Biochemist: Which surface of the target does this nanobody cover? The target is a pyridoxamine 5'-phosphate oxidase N-terminal domain-containing protein from the Terrabacteria group.

Target sequence: MTPKISRPKFPKGYVDNPTSEVPWEYVEKRLTDSMNYWLCTVRPNGVPHVIPRWGVFMDGKFYYDGSPETRHARNLEQNPNVSLHLESGSEAIILDGTSQAASKPEPELAQRLAEAYRVKYESQGYAPKPDQWDEGGLYVFTPRQCLAWTVFFENPTKFTFES

Starting nanobody: QVQLVESGGGLVQAGGSLRLSCAASGRPVSSLDMGWFRQAPGKEREFVAAIDKIEGDTYYADSVKGRFTISRDNAKNTVYLQMNSLKPEDTAVYYCAATSPPGVNPRNPKSFNYWGQGTQVTVSS

Computed backbone of the complex, before any changes:
């Protein structure tokens, strides 16, 4: 399902006359193909925590490995809001949404996740089996909105995933 | 490809100390999350300790907290397990393990893709 498309709201004089939009197909491919994803959580004292993660974008969500003992996971206990962005600021993809520990995936989902990880990361020595997440350790980021551009003054685009 | 070779095991009396080493090749240990697991006869492999690559955070099984210390030496591409105040219950084959993705569950052996052959530790009473 394609998310709703609109323009980001800017102060007057920032981007007055954009000429095009970034297509969702482009954003989805970037999210699927990227090797690293930068995730920002909020510590209990309000200080940001930003780290890179590996994972797979699939079915409109980002799945990643985690542990309840990490700072990232402990931050989610108090505040599930997460910002996720890719590497480039010039051709930007920036997501806001929430993350949580996922329940054990159903067998079909576990198979699809394992295959997606294998295709992406096997050459770097990571190819989890479908039973990888039987005892937990799977996290899911659910996007609410995305900001994207390839030329900031021409095509800044907002995607909204809520119905 | 990563290869891991453990050393430093042996026979020691209760209350004694050993230092296990895990020499890695193929990739720098600084690029890997590293862990130690152990398996006693007739038991499942259990978590002992881990160190993550990004922040250097360490994790320990409750049964070894305060007695065991995991550390790494990037220049020697080696991870250590310093084992103090050893007990007969620590008798096991100790395995070094490694994995590439950051932030995996360090207590789950399925998180780890690379394993050494193991080194025997025997603690006599």
């Amino acid at each position: 399902m394609t998310p709703k498309i609109s323009r980001p709201k800017f102060p007057k004089g920032y981007v007055d006359n954009p000429t095009s939009e970034v297509p969702w197909e482009y954003v989805e491919k970037r999210l699927t193909d990227s090797m690293n994803y930068w995730l920002c959580t909020v510590r209990p004292n309000g200080v940001p925590h930003v780290i890179p993660r590996w994972g797979v974008f699939m079915d409109g969500k980002f799945y990643y490995d985690g542990s309840p003992e990490t700072r990232h996971a402990r931050n989610l206990e108090q505040n599930p809001n997460v910002s996720l962005h890719l590497e480039s600021g010039s051709e930007a993809i920036i997501l806001d949404g929430t993350s949580q520990a996922a329940s054990k995936p159903e067998p079909e989902l576990a198979q699809r996740l394992a295959e997606a990880y294998r295709v992406k990361y096997e050459s770097q020595g990571y190819a989890p089996k479908p039973d990888q997440w039987d005892e937990g350790g799977l996290y899911v980021f659910t996007p609410r909105q995305c900001l994207a551009w390839t030329v900031f003054f021409e095509n800044p685009t907002k995607f909204t995933f809520e119905s | 490809q990563v290869q891991l070779v453990e050393s430093g095991g042996g026979l020691v009396q209760a209350g004694g100390s050993l230092r296990l080493s895990c020499a890695a090749s193929g990739r720098p240990v600084s690029s890997l999350d590293m862990g130690w697991f152990r398996q006693a006869p007739g038991k499942e492999r259990e978590f002992v300790a881990a160190i993550d690559k990004i922040e250097g955070d360490t994790y320990y099984a409750d049964s070894v907290k305060g007695r065991f210390t995991i550390s790494r030496d990037n220049a020697k591409n080696t991870v250590y397990l310093q084992m103090n105040s050893l007990k007969p219950e620590d008798t096991a084959v100790y395995y070094c393990a490694a994995t590439s993705p950051p932030g995996v569950n360090p207590r789950n052996p399925k998180s780890f893709n690379y394993w050494g052959q193991g080194t025997q530790v025997t603690v006599s009473s």

Structural biologist: Mostly loops and neighbouring strands, around target H49 to W54, D65 to E69 and Q124 to Q132, with CDR3 making most of the contacts. All structures and binding effects here are computed, not measured. Numbering is sequential along each chain, rather than by an antibody scheme.

Biochemist: Call the best design so far the template. The first step is N113D, in CDR3, where the asparagine rests against target Y126. How does binding shift, if at all?

Structural biologist: Sharply downward, in the prediction. No reliable bound arrangement emerges. Aspartate is similar in size, so its charge or the lost amide donor may be responsible.

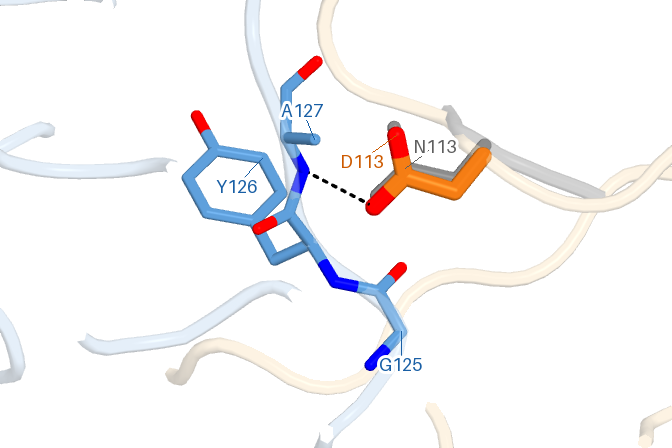
Binder mutation N113D near target G125, Y126 and A127, with the old side chain gray, the new one orange and target residues blue. Each close-up shows one of several predicted models, with close polar atoms joined by dashes; the text goes by what most predictions agree on, which may be fewer bonds.

Biochemist: P102L replaces a CDR3 proline that lies against target R53 and W54, its backbone hydrogen-bonding to R53. The consequence?

Structural biologist: Decline, as modelled. Leucine touches both and adds target P52, but the hydrogen bond goes and other CDR3 contacts rearrange. Proline probably holds the loop in a useful shape.

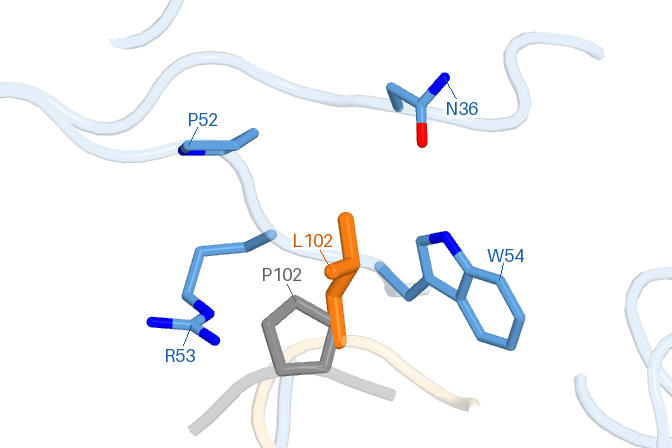
P102L beside target P52, R53 and W54.

Biochemist: In R27K/P101F, the CDR1 arginine grazes target Q124, and the CDR3 proline sits against target W54 and Y126. Should this pair be avoided?

Structural biologist: Yes, predicted binding drops steeply, and the complex can't be placed with confidence. Phenylalanine may crowd the target's aromatics, but the two mutations can't be judged separately.

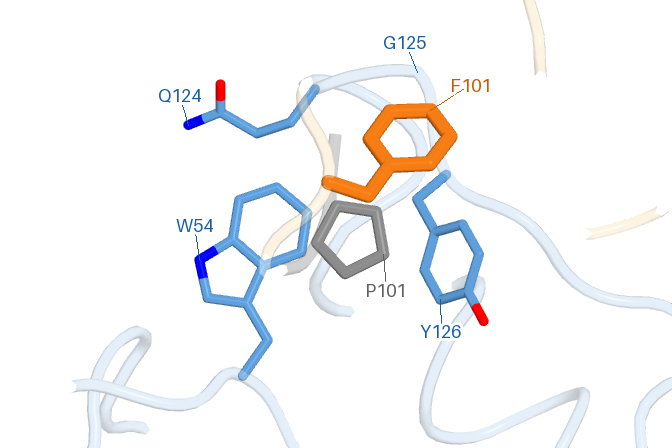
P101F beside target W54, Q124, G125 and Y126.

Biochemist: CDR3's S111 only brushes target Y126 and Q132. Does S111L bind more tightly or more loosely than the template?

Structural biologist: Far more loosely, by prediction, with no dependable docking. Those light contacts don't explain it, though leucine may be too long for the space.

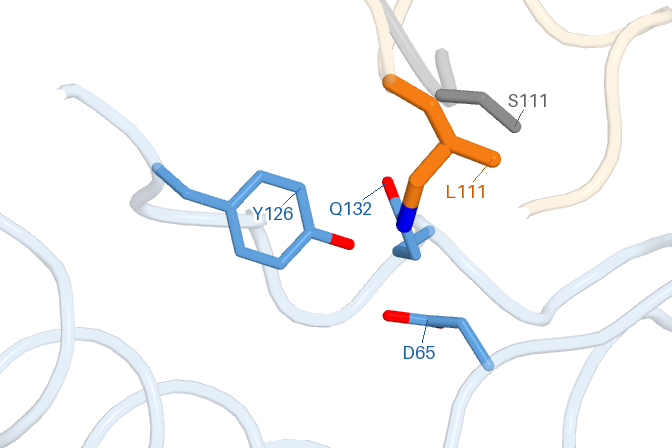
S111L near target D65, Y126 and Q132.

Biochemist: N105, also in CDR3, leans on target S67. Does N105S shift binding?

Structural biologist: Computed binding shifts downward. Serine only skims target G66, S67 and G137, and a new hydrogen bond from binder S111 to target Q132 doesn't compensate. It seems too short to cover this patch.

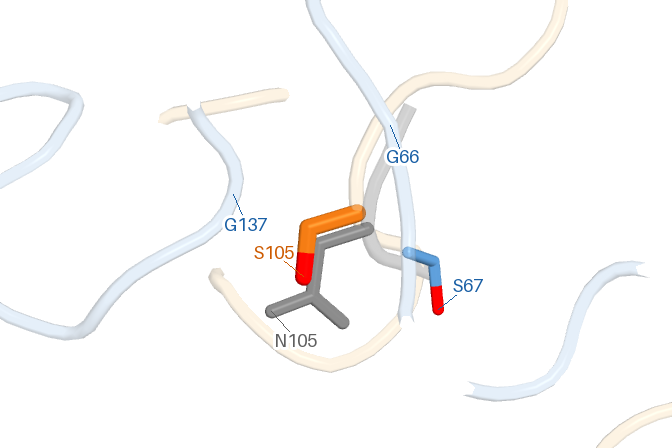
N105S near target G66, S67 and G137.

Biochemist: S100, in CDR3, touches target W54 and hydrogen-bonds to the backbone of target Q124. A verdict on S100P?

Structural biologist: Improvement, and a large predicted one. Proline gives up the hydrogen bond but sits against target W54 and G125. Its ring probably suits the tryptophan's nonpolar surface and stiffens the loop. The template now carries S100P.

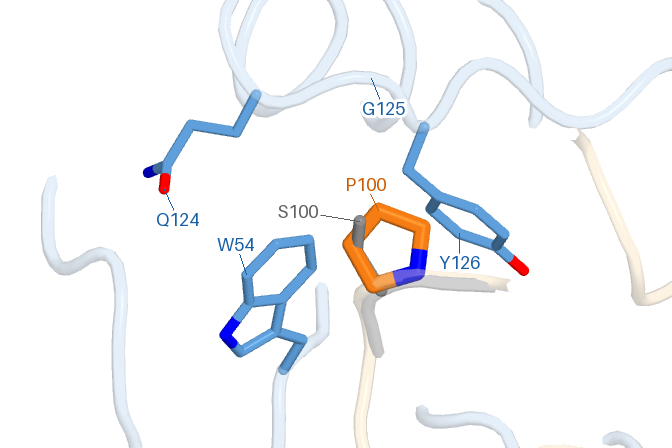
S100P beside target W54, Q124, G125 and Y126.

Biochemist: CDR2's E55 hydrogen-bonds to target H49. Is E55N one to avoid?

Structural biologist: Yes, modelled binding drops. Asparagine makes no lasting contact with the target. Shorter and uncharged, it presumably can't replace glutamate as the histidine's partner.

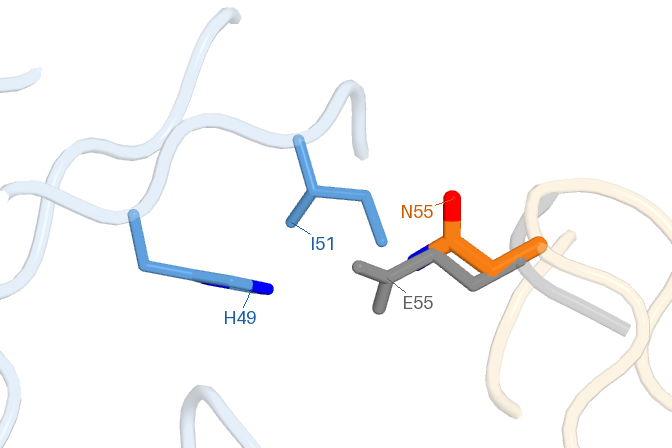
E55N near target H49 and I51.

Biochemist: In this template, binder N105 lightly touches target G66, S67 and G137. Is N105K tighter or looser?

Structural biologist: Much looser, the prediction says, and no convincing complex forms. A flexible, charged side chain may be ill suited to lying over these small, neutral residues.

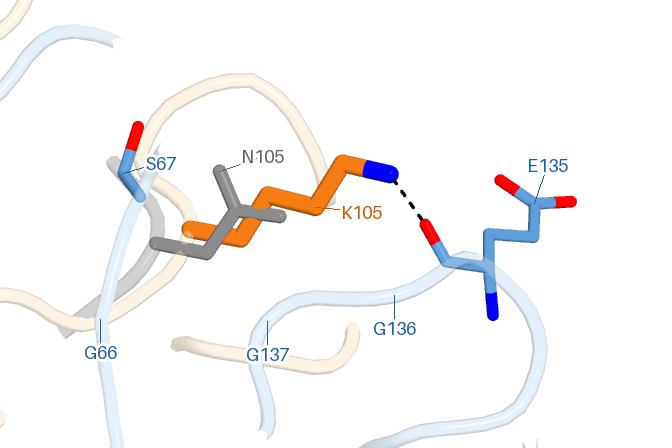
N105K near target G66, S67 and E135 to G137.

Biochemist: P101A/N105Y changes that same asparagine, plus the proline against target W54 and Y126. Which way does binding move, if either?

Structural biologist: Upward, as computed. Alanine keeps both aromatic contacts, while tyrosine spreads over target S67, P68 and G137. A flat ring plausibly suits the exposed backbone and proline there, although neither mutation can take the credit alone. Both join the template.

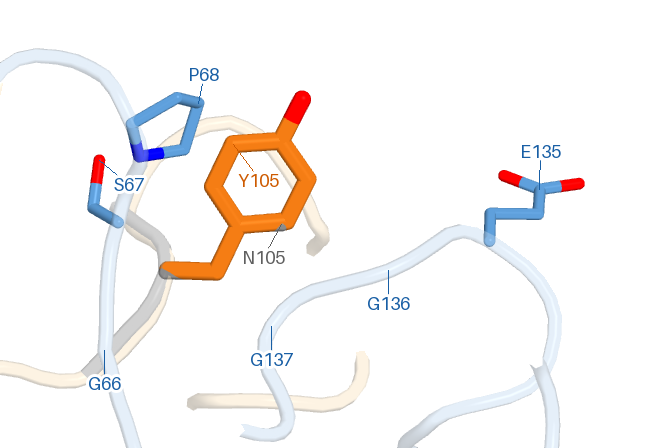
N105Y near target G66 to P68 and E135 to G137.

Biochemist: V104, in CDR3, is nestled against target D65. How would you sum up V104I?

Structural biologist: A predicted decline. Isoleucine still meets D65, so the contacts don't explain the loss. Perhaps the extra carbon fits awkwardly.

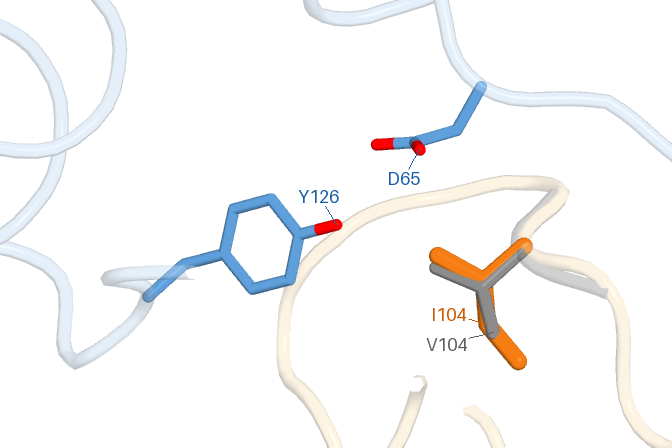
V104I beside target D65 and Y126.

Biochemist: CDR3's P106 just grazes target S67. Should P106F be avoided?

Structural biologist: No, it boosts predicted binding. Phenylalanine lies against target S67 and E69. The backbones of binder F106 and V104 now hydrogen-bond to S67, and binder G103 pairs with the backbone of target G66. Binder Y59 also reaches target T70, while V104 leaves target D65. Removing proline frees a backbone NH and may let the loop settle closer. P106F goes into the template.

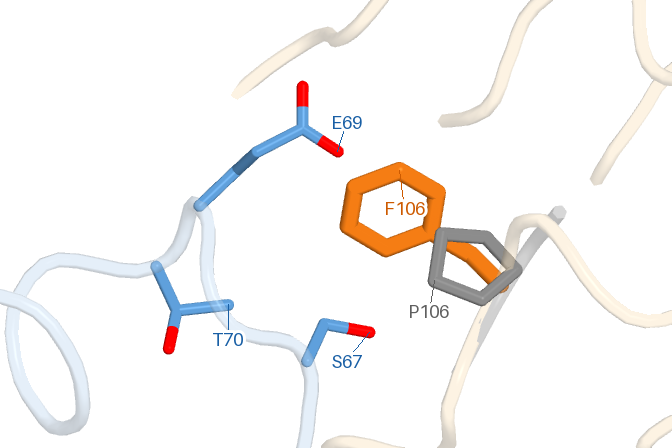
P106F beside target S67, E69 and T70.

Biochemist: Binder R27 now hydrogen-bonds to the backbone of target Q124, and binder A101 touches target W54 and Y126. Does R27T/A101Y hold more tightly or more loosely?

Structural biologist: Far more loosely in the model. Threonine loses touch with the target. Tyrosine adds hydrogen bonds to the target backbone from Q124 to Y126, but binder P100 loses target G125, P102 loses target R53, and G103 loses its bond to target G66. The ring may displace the loop, though losing the arginine could matter too.

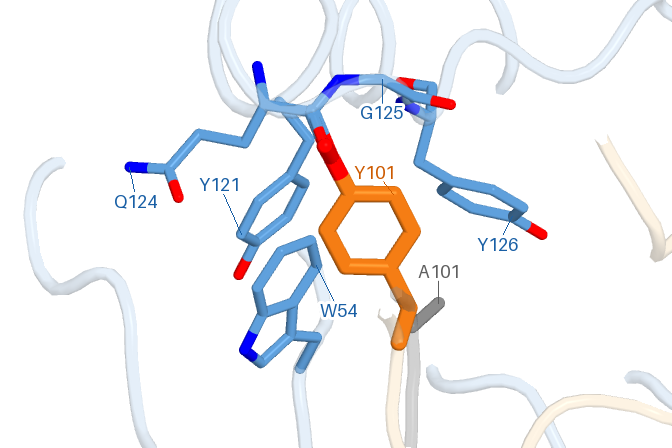
A101Y beside target W54, Y121 and Q124 to Y126.

Biochemist: Y114, at the end of CDR3, has only a glancing contact with target G125. Any shift with Y114R?

Structural biologist: Essentially none is predicted. Arginine finds no stable partner, so the tyrosine's contact probably contributes little. The template keeps Y114.

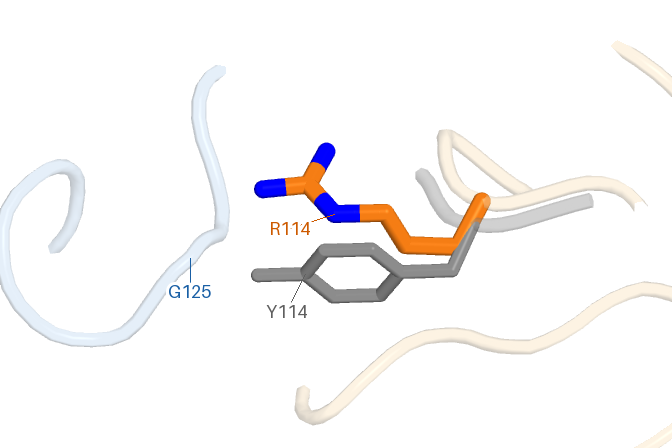
Y114R near target G125.

Biochemist: And Y114L, replacing that same tyrosine by target G125? Its effect?

Structural biologist: None, as computed. Leucine makes no persistent contact either, suggesting there is little nonpolar surface within reach.

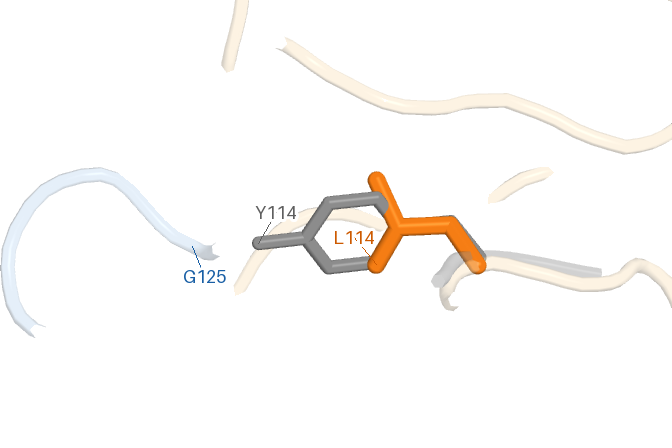
Y114L near target G125.

Biochemist: Binder S111 still brushes target Y126 and Q132. Should we steer clear of S111V?

Structural biologist: Not necessarily; it's predicted to be neutral. Valine rests on Q132, but the backbone bonds from binder G103, V104 and F106 to target G66 and S67 disappear, so gain and loss may cancel. Its shorter reach could explain why it fares better than leucine, although the template differs. Serine stays.

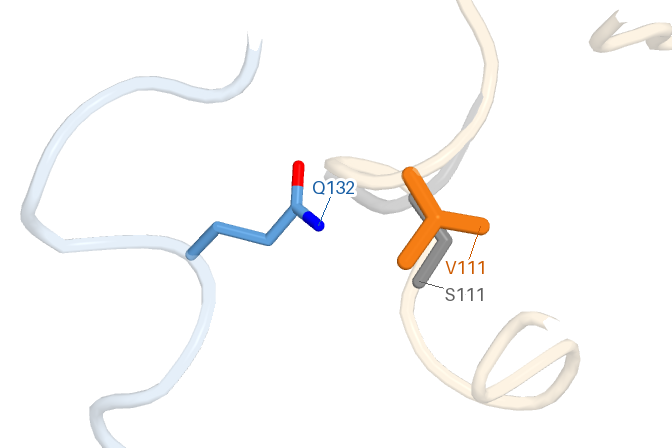
S111V beside target Q132.

Biochemist: Binder Y105 covers target S67, P68, G136 and G137. Tighter or looser with Y105F?

Structural biologist: Neither; it's expected to bind about as well. Phenylalanine covers the same residues, which suggests the ring matters more than the hydroxyl. Tyrosine stays.

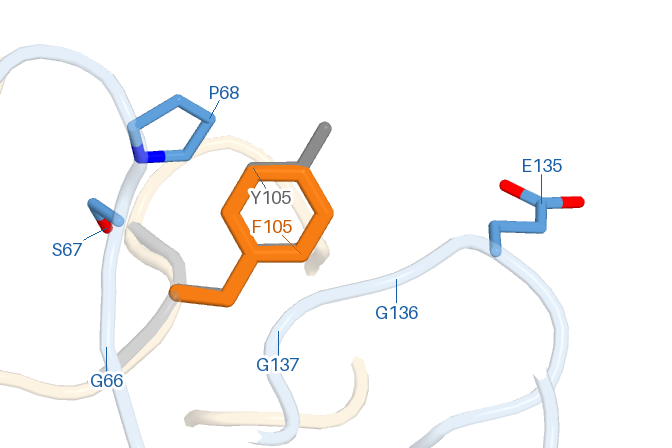
Y105F near target G66 to P68 and E135 to G137.

Biochemist: Does Y114S, in place of the tyrosine grazing target G125, shift binding?

Structural biologist: Not appreciably, in the prediction. Serine makes no steady contact, like arginine and leucine, so this position appears peripheral. The template is unchanged.

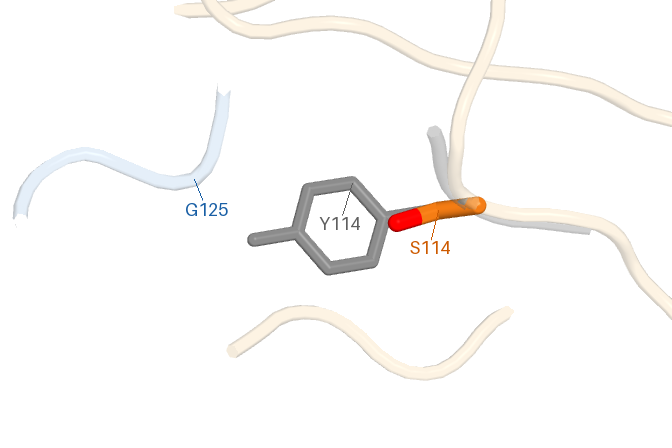
Y114S near target G125.

Biochemist: Which design comes out best overall?

Structural biologist: S100P/P101A/N105Y/P106F, which has a confidently modelled interface and is predicted to bind far better than the start.

Its sequence: QVQLVESGGGLVQAGGSLRLSCAASGRPVSSLDMGWFRQAPGKEREFVAAIDKIEGDTYYADSVKGRFTISRDNAKNTVYLQMNSLKPEDTAVYYCAATPAPGVYFRNPKSFNYWGQGTQVTVSS

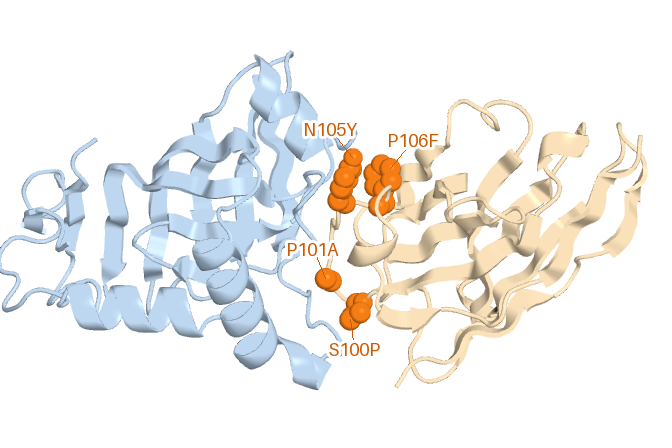
The whole final complex, with the target pale blue, the binder pale orange and side chains that differ from the start as orange spheres.

Biochemist: So what does this target want from a binder?

Structural biologist: The predictions favor a CDR3 with compact residues against the target's aromatics: proline at 100 and 102, with alanine between them, over target W54 and Y126. Further along, they favor valine at 104, a tyrosine or phenylalanine ring at 105 over target P68 and the nearby glycines, and phenylalanine at 106, with the loop's backbone bonding to target G66 and S67.

Around that core, they favor keeping binder E55 for target H49 and a neutral N113 by target Y126. Binder R107 and K110 form salt bridges with target E69 and D131, though neither is varied here. Position 114 tolerates quite different side chains.

They disfavor leucine at 102 or 111, isoleucine at 104, serine or lysine at 105, asparagine at 55 and aspartate at 113. Large aromatics at 101 also look risky, although both examples come with a mutation at binder R27.